# Designing a minibinder against a bacterial flavodoxin-like domain

The target was a bacterial flavodoxin-like domain-containing protein.

Target sequence: MKILTVYYSLDGNTQLIAEQIKSAVNGDILRLKPVHDNNKKGLFKLLSGGRQIFKNEKPELEPFDINPAEYDLIFIGTPVWAGSFAPALNTFLAENSIQNKNIALFCCSRGGKGKVFIKLHDILRDNNIIGETEFLSPVKSDPKEVNAKVSSWVDEIIEKLD

Starting binder sequence: GPTPADMRAFDAMVERFVPAAFARFGEKVRAEGIPPEERAAEFEDFSHRMFARWMIVFKDAIEEKHRQ

Computed backbone of the complex, before any changes:
Amino acid sequence: MKILTVYYSLDGNTQLIAEQIKSAVNGDILRLKPVHDNNKKGLFKLLSGGRQIFKNEKPELEPFDINPAEYDLIFIGTPVWAGSFAPALNTFLAENSIQNKNIALFCCSRGGKGKVFIKLHDILRDNNIIGETEFLSPVKSDPKEVNAKVSSWVDEIIEKLD
Amino acid sequence: GPTPADMRAFDAMVERFVPAAFARFGEKVRAEGIPPEERAAEFEDFSHRMFARWMIVFKDAIEEKHRQ
């Protein structure tokens, strides 16, 4: 079984989880990298990101040679920005047809997932979405608890595949 | 996608959000006795949480208008 973890991360929270998933499943990993990423700080970063979300922007991504169609299970990870998933995923999902795949979703937030999973379920409806989980500020959390939650969730996802 | 009017409404919401965030955070500082050295980190967390809620409400209102 070929397993891929695809994610976007700006502040390291989603990257932390994605790296742990990759290690737990011994799979491949793809970090989505916008060519022009948000480099603003503080409140301006927050407001600028919200504007991008509201506009449904599809930022240009740095090229990658991983083809999602070659994988059987795809983990998709995003921070929660303004109640939604990161704009880099708009581009990725629009440019890479993902159909008839097993999908597991995760997000990282400060105060909740908002409508992230509802929106991703709608976009990924032609797939088998087998699970989803939320991590609250994992970089600032107890590393043992974060790792245990990742391990337990990964085991749950793998068990559901048969 | 959003119309030019929707984008003007978004920008107007942001103009209201900024002073509201500072005012409500000031209330939180007084109520909880947040020391000065913790306020920057506390404001970052507070403003992210507040903006997420404002965005959900705002986007729902825009979608409701367009469902008509």
């Amino acid at each position: 079984m070929k397993i891929l973890t695809v994610y976007y991360s700006l502040d390291g929270n989603t990257q932390l989880i994605a790296e742990q998933i990759k290690s737990a499943v011994n799979g491949d990993i793809l970090r989505l990298k916008p060519v022009h990423d948000n480099n603003k700080k503080g409140l301006f970063k927050l407001l600028s990101g919200g504007r991008q979300i509201f506009k449904n922007e599809k930022p240009e991504l740095e090229p990658f040679d991983i083809n999602p169609a070659e994988y059987d299970l795809i983990f998709i990870g995003t921070p929660v920005w303004a109640g939604s998933f990161a704009p880099a995923l708009n581009t990725f999902l629009a440019e890479n047809s993902i159909q008839n795949k097993n999908i597991a979703l995760f997000c990282c937030s400060r105060g909740g997932k908002g409508k992230v999973f509802i929106k991703l379920h709608d976009i990924l409806r032609d797939n088998n979405i087998i699970g989803e989980t939320e991590f609250l500020s994992p970089v600032k959390s107890d590393p043992k608890e974060v790792n245990a939650k990742v391990s337990s969730w990964v085991d749950e996802i793998i068990e559901k595949l048969d | 996608g959003p119309t030019p009017a929707d984008m003007r409404a978004f920008d107007a919401m942001v103009e209201r959000f900024v002073p509201a965030a500072f005012a409500r955070f000031g209330e939180k500082v007084r109520a909880e006795g947040i020391p000065p050295e913790e306020r920057a980190a506390e404001f970052e967390d507070f403003s992210h949480r507040m903006f997420a809620r404002w965005m959900i409400v705002f986007k729902d209102a825009i979608e409701e208008k367009h469902r008509q």

All structures and outcomes here were computed predictions, not assay measurements.

## Helix 2 and the target's loops

The first variant combined D45E, A52I and F58Y in the binder's helix 2, and it underperformed the starting design in silico. Glu45 kept the salt bridge to target Arg110, Tyr58 lay against target Phe54 as Phe58 had, and Ile52 pressed on target Ala82, which Ala52 had only grazed. However, binder Arg49 lost its hydrogen bond to the Arg110 backbone, and binder Phe10 and Phe51 left target Gly50. The larger side chains may have nudged the binder out of place. The starting design remained the reference, the best design so far.

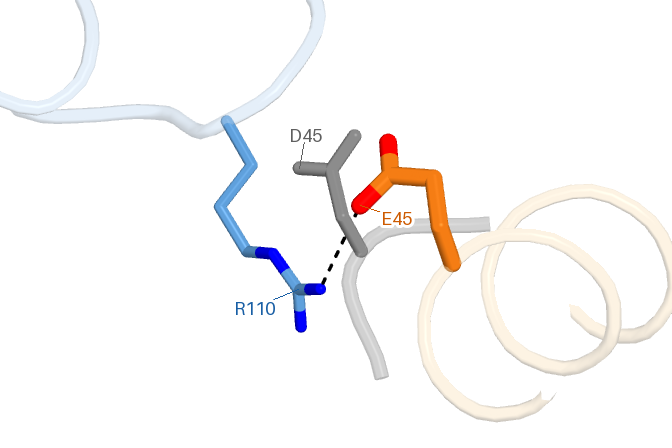
D45E beside target Arg110, with the old side chain in gray, the new one in orange and the target in blue. Dashes in these pictures mark polar contacts in a single prediction; the text goes by what most predictions agree on, which may be fewer bonds.

With E44D and A52D, predicted binding was improved. The shorter Asp44 gave up packing against target Arg110 but kept the salt bridge. Asp52 turned a marginal contact into packing against target Ala82 and hydrogen bonds to the backbone of Ala82 and Gly83. A carboxylate suits the exposed NH groups of a loop, which probably explained the gain, although neither edit was tested alone. Both were carried into the new reference.

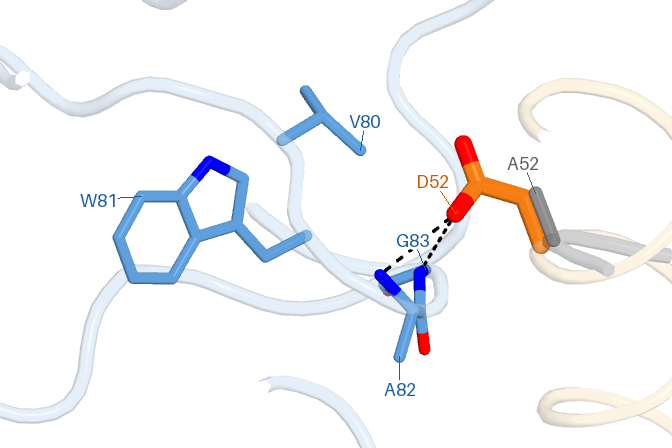
A52D beside target Val80, Trp81, Ala82 and Gly83.

## Around the target's Arg51, Phe54 and Lys119

D11F, in helix 1, was predicted to weaken binding greatly. Asp11 had formed a salt bridge with target Arg51, and with phenylalanine there the binder could no longer be placed on the target with confidence. An uncharged ring cannot form an ion pair, so the result suggested that this bridge helped anchor helix 1. Asp11 was retained.

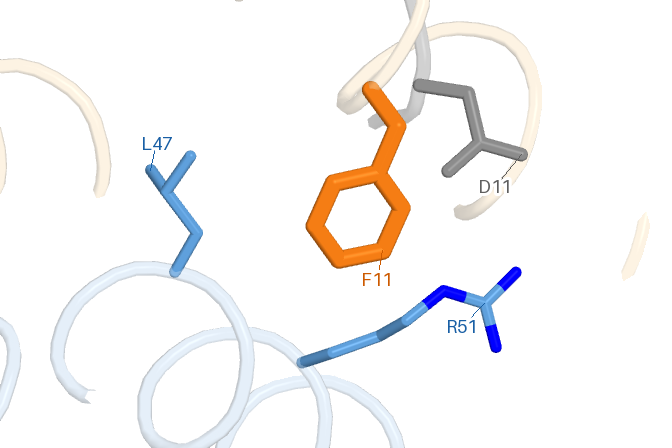
D11F near target Leu47 and Arg51, with the variant laid onto the reference's pose.

Predicted binding was reduced by M7A, one helical turn away. The long, flexible Met7 had reached across target Arg51, Phe54 and Lys55, whereas Ala7 only brushed Phe54. Binder Pro2 also lost contact with Lys55, and binder Asp6 and Lys59 with Phe54. A methyl group seemed too small to cover this surface and support the packing around it, and the edit was dropped.

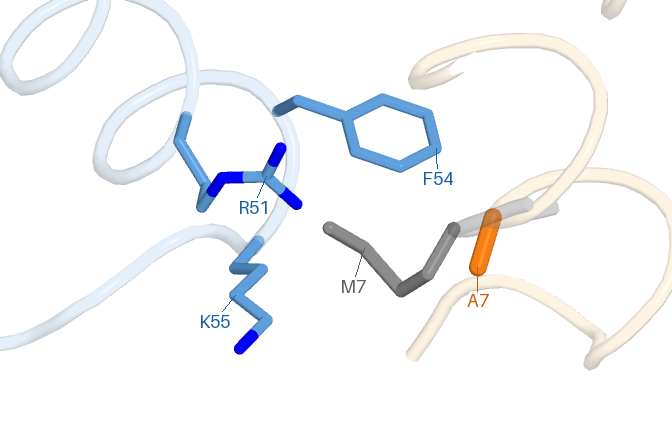
M7A beside target Arg51, Phe54 and Lys55.

K59M, in helix 2, outperformed the reference in silico. Lys59 had rested against target Phe54 and hydrogen-bonded to the backbone of target Ala82, but it also held a positive charge close to target Lys119. Met59 made only light contact with target Ala82, Gly83, Lys115 and Lys119, while binder Phe51 gained packing against Ala82. Relief of charge repulsion plausibly outweighed the lost contacts. This variant became the reference.

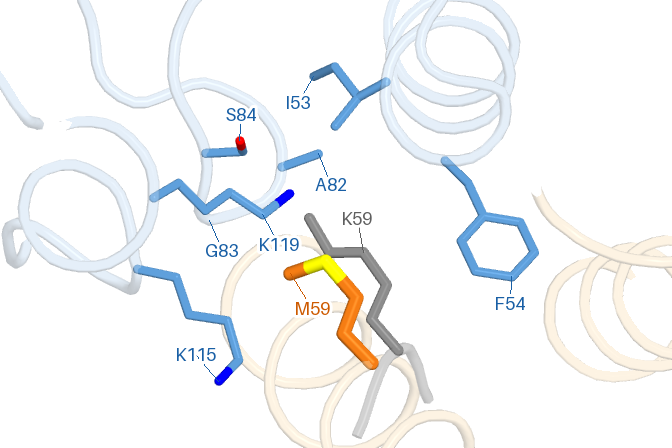
K59M among target Phe54, Ala82, Gly83, Lys115 and Lys119.

Together, P2Y and E63Q were expected to hurt binding. Pro2, in the binder's N-terminal loop, had touched target Phe54 and Lys55, but Tyr2 reached only Phe54. In helix 2, Glu63 had paired with target Lys115, whereas neutral Gln63 found no lasting partner. Either loss could have mattered, and new packing by binder Arg49, Met55 and Met59 evidently did not compensate. Neither edit was kept.

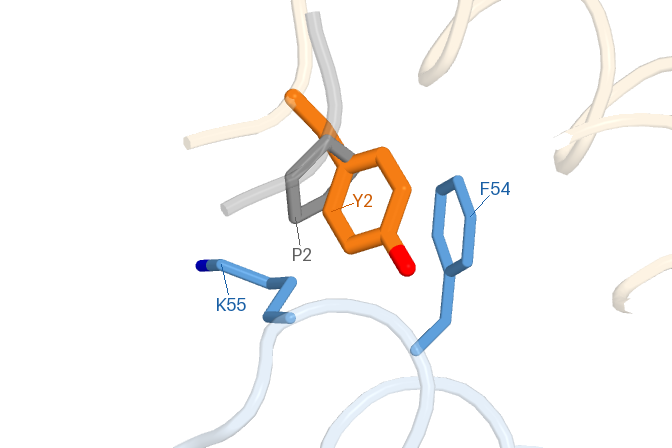
P2Y beside target Phe54 and Lys55.

## The target's helical face and neighboring loops

The variant with F17Y, F51L and M55R underperformed severely in silico. In the reference, binder Phe17 had lain against target Leu47, Phe51 against target Leu46, Leu47, Gly50 and Ala82, and Met55 against Ala82. The variant gave no reliable bound arrangement, so its contacts could not be read. Adding a hydroxyl and a charge while removing a ring probably suited this largely nonpolar patch poorly, but no single edit could be blamed. The reference stood.

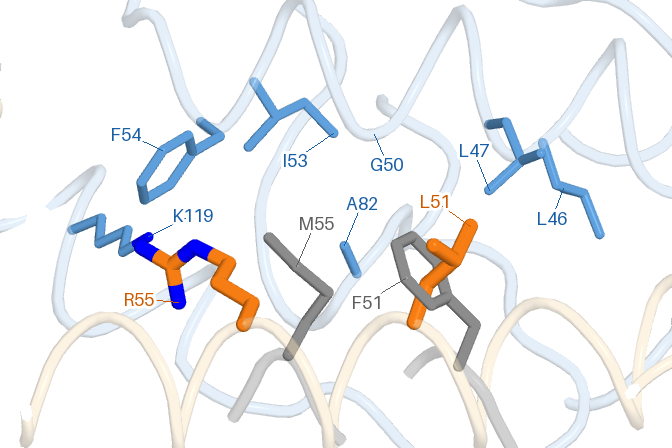
F51L and M55R with target Leu46, Leu47, Gly50, Phe54 and Ala82.

V14E, in helix 1, left predicted binding essentially unchanged. Glu14 preserved valine's contact with target Leu47 and added a salt bridge to target Arg51. Meanwhile, binder Met7 lost its packing against Arg51, and binder Met55 gained contact with target Gly50. The new ion pair may simply have traded one way of engaging the arginine for another. Val14 stayed in the reference.

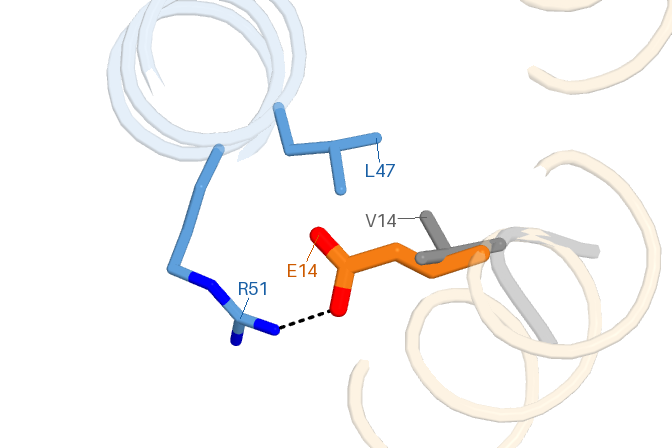
V14E beside target Leu47 and Arg51.

A21L, A31E and I56V were jointly predicted to strengthen binding. In helix 1, Leu21 reached target Leu43, with which Ala21 had made no stable contact, while binder Val18 lost its own contact there. Position 31 had no consistent target partner before or after. In helix 2, Val56 lay against target Gly114 and Lys115, where Ile56 had met Gly83 and Gly114. Better nonpolar cover of Leu43 or an easier fit against the loops could have accounted for the gain. All three edits entered the reference.

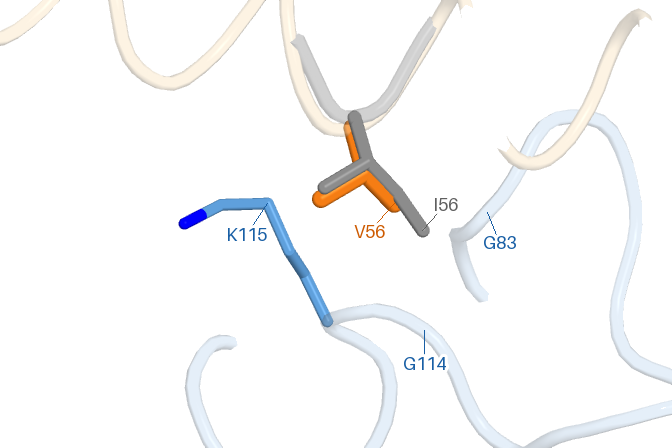
I56V beside target Gly83, Gly114 and Lys115.

Predicted binding was sharply reduced by M7R, F10Q and D11Q, all in helix 1. Met7 and Phe10 had together covered target Gly50, Arg51, Phe54 and Lys55, and Asp11 had paired with Arg51. The variant's position on the target was uncertain. Its edits removed nonpolar surface and an acid while adding positive charge near basic target residues, any of which could have been costly. They were discarded.

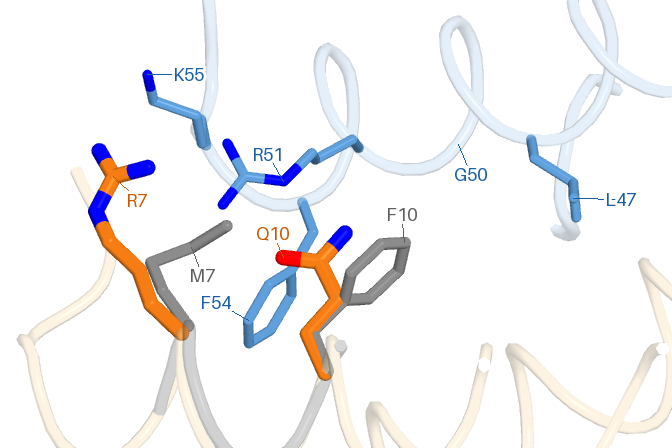
F10Q and M7R near target Gly50, Arg51, Phe54 and Lys55, with the variant laid onto the reference's pose.

M59Y performed about as well as the reference in silico. Met59 had by now settled against target Lys115. The larger Tyr59 touched target Phe54, Gly83, Ser84, Lys115 and Lys119 and hydrogen-bonded to the Ala82 backbone, but binder Glu63 lost its salt bridge to Lys115. These changes may have canceled out, and avoiding a positive charge at position 59 seemed to matter more than adding contacts. Met59 was retained.

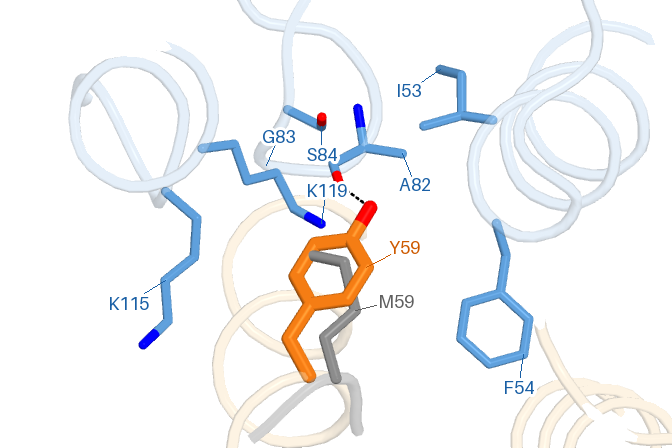
M59Y among target Phe54, Ala82, Gly83, Ser84, Lys115 and Lys119.

Combining R49E, F51Y and V56L in helix 2 was predicted to weaken binding. Arg49 had lain along target Arg110 and hydrogen-bonded to its backbone, whereas Glu49 hardly reached it despite the complementary charge. Tyr51 kept the partners of Phe51, and Leu56 added target Gly83. Binder Met59 left target Lys115, although binder Asp44 gained a backbone hydrogen bond with Arg110 and binder Asp45 a salt bridge to target Lys140. Losing Arg49's contacts or placing a hydroxyl among leucines may have outweighed those gains. The reference did not change.

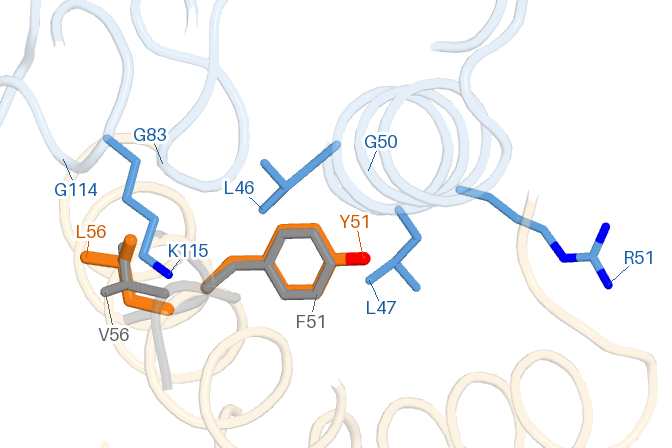
F51Y and V56L with target Leu46, Leu47, Gly50, Gly83, Gly114 and Lys115.

A variant carrying D6E, F17Y and F51L underperformed by a wide margin in silico. Glu6 only skimmed target Phe54, against which Asp6 had packed, and Tyr17 lost the hold that Phe17 had on target Leu47. Leu51 kept target Leu46 and Leu47 but exchanged Gly50 and Ala82 for Leu43. Binder Met55 and Val56 gained packing, while binder Phe10, Leu21 and Arg49 lost some. The nonpolar center appeared to have rearranged into a poorer fit, and the edits were set aside.

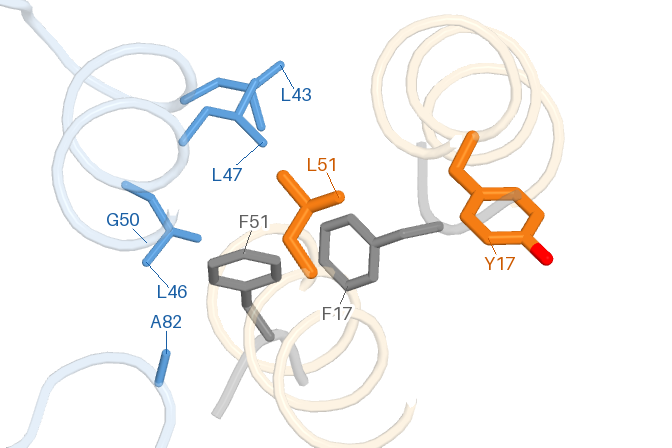
F51L and F17Y with target Leu43, Leu46, Leu47, Gly50 and Ala82.

## From the target's Arg110 and Lys115 across to Phe54

D45Q and D60H, both in helix 2, were expected to hurt binding considerably. Asp45 had formed a salt bridge with target Arg110, and Asp60 with target Lys115. Gln45 scarcely met the arginine, and His60 had no persistent contact. Binder Arg49, Val56 and Met59 also lost packing in this region. The basic side chains here apparently favored acidic partners, though the costs of the two edits could not be separated. Both aspartates were kept.

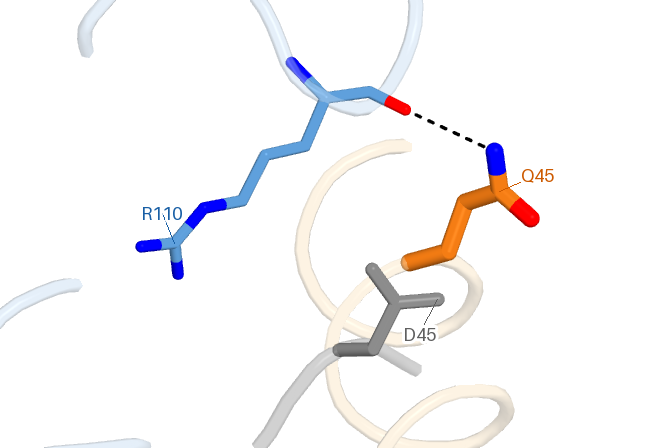
D45Q beside target Arg110.

With F51L and V56E, predicted binding was greatly reduced. Where Phe51 had spanned target Leu46, Leu47, Gly50 and Ala82, Leu51 held only Leu46. Glu56 barely reached target Gly114 and Lys115, against which valine had packed, and formed no salt bridge with the lysine. Binder Met59 shifted from Lys115 to target Phe54. Poorer packing at either edited position was a likely cause, and the reference stood.

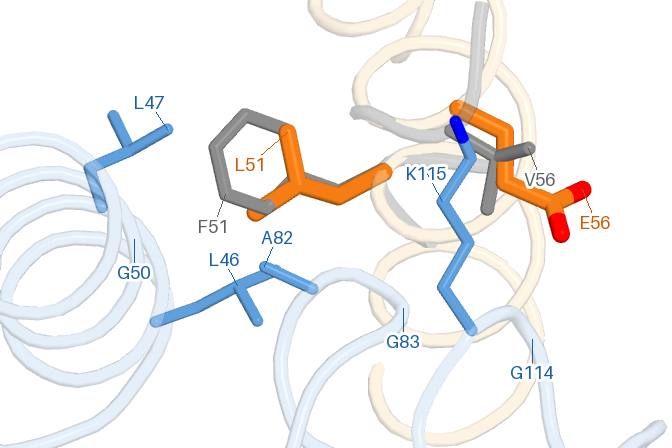
F51L and V56E with target Leu46, Leu47, Gly50, Ala82, Gly114 and Lys115.

The pair V14I and D60A was predicted to weaken binding markedly. Ile14 met target Leu47 just as Val14 had. Ala60, however, could not replace the salt bridge from Asp60 to target Lys115, and binder Val56 and Met59 also came away from that lysine. These contacts pointed to D60A, perhaps because the aspartate held Lys115 where its neighbors could pack against it, but the edit was not isolated. Neither change was adopted.

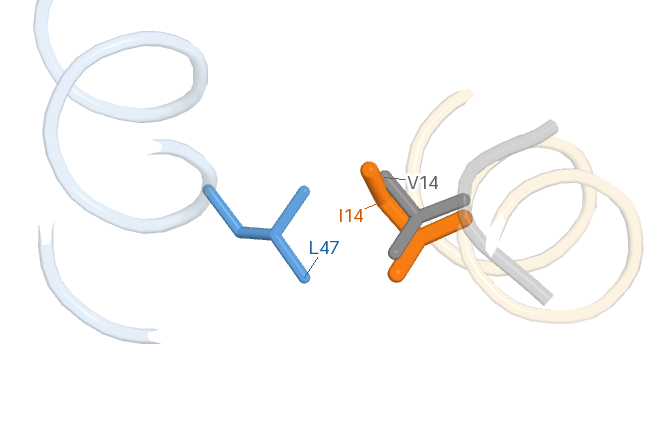
V14I beside target Leu47.

F51L with M59K substantially underperformed the reference in silico. Of Phe51's partners, Leu51 again kept only target Leu46. Lys59 exchanged methionine's contact with target Lys115 for target Phe54 and restored the positive charge near target Lys119. Binder Val56 and Ile62 lost their packing as well. Reduced nonpolar cover and renewed repulsion probably both contributed, and the variant was rejected.

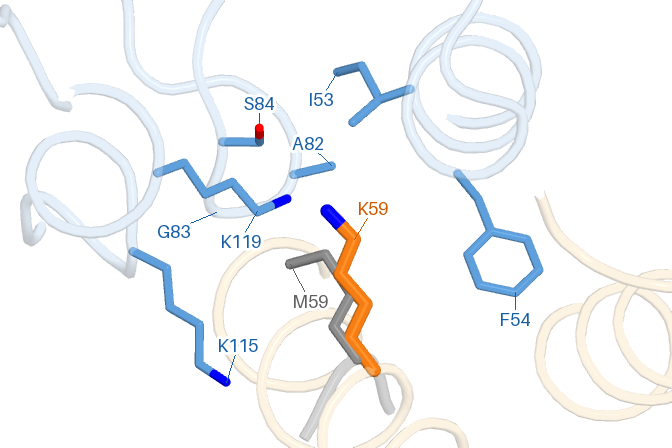
M59K among target Phe54, Ala82, Gly83, Lys115 and Lys119.

D6W, near the start of helix 1, was expected to hurt binding severely. Asp6 had rested against target Phe54, and Trp6 reached both Phe54 and Lys55. In exchange, binder Pro2 lost contact with both residues, and binder Ile62 with Phe54. The bulky indole seemed to crowd out neighbors that already fitted around the target's ring. Asp6 was retained.

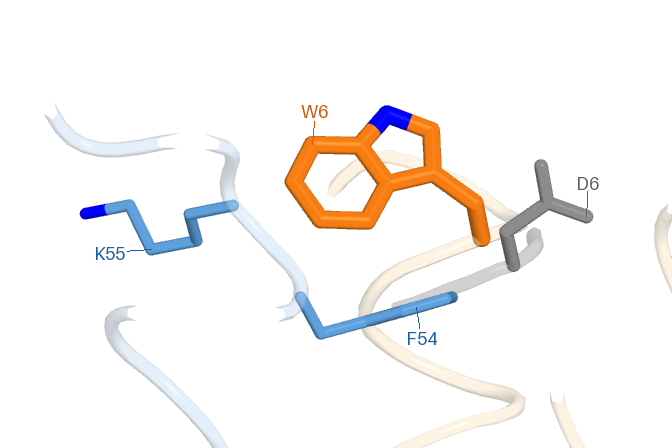
D6W beside target Phe54 and Lys55.

## The whole interface

The best design overall carried A21L, A31E, E44D, A52D, I56V and K59M. It far outperformed the starting design in silico, and its interface was predicted with confidence.

Final binder sequence: GPTPADMRAFDAMVERFVPALFARFGEKVREEGIPPEERAAEFDDFSHRMFDRWMVVFMDAIEEKHRQ

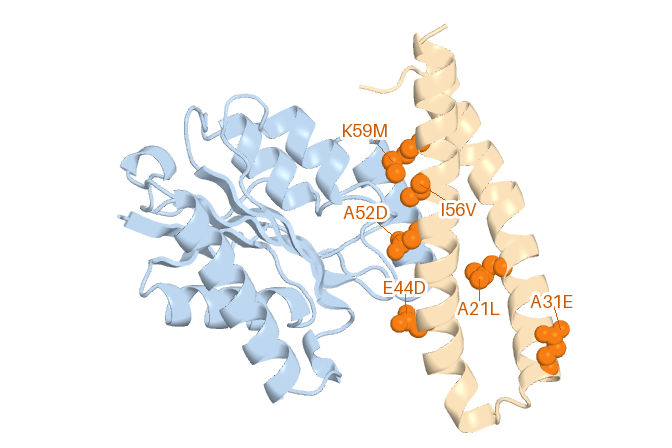
The final complex, with the target in pale blue, the binder in pale orange and side chains that differ from the start as orange spheres.

Against the target's helical face, the predictions favored broad nonpolar cover. Binder Met7 and Phe10 covered the region around target Arg51 and Phe54, with the acidic Asp11 paired to the arginine, and single edits supported the roles of Met7 and Asp11. Binder Phe17 and Leu21 met the target's leucines, while Phe51 linked that patch to target Ala82. Every variant containing F51L fared far worse, although each also carried other edits.

Against the target's loops, the predictions favored well-placed acids: binder Asp44 and Asp45 at target Arg110, Asp52 at the backbone of Ala82 and Gly83, and Asp60 and Glu63 at Lys115. Binder Arg49 added a hydrogen bond to the target backbone, and Val56 supplied compact nonpolar packing. The evidence for these positions came from combined edits. Single edits showed a preference for an uncharged side chain at binder position 59, where methionine and tyrosine served about equally.

The predictions argued against neutralizing the binder's paired acids, placing positive charge near target Lys119, shrinking the main nonpolar side chains or making them polar, and crowding target Phe54 with a large ring at binder position 6.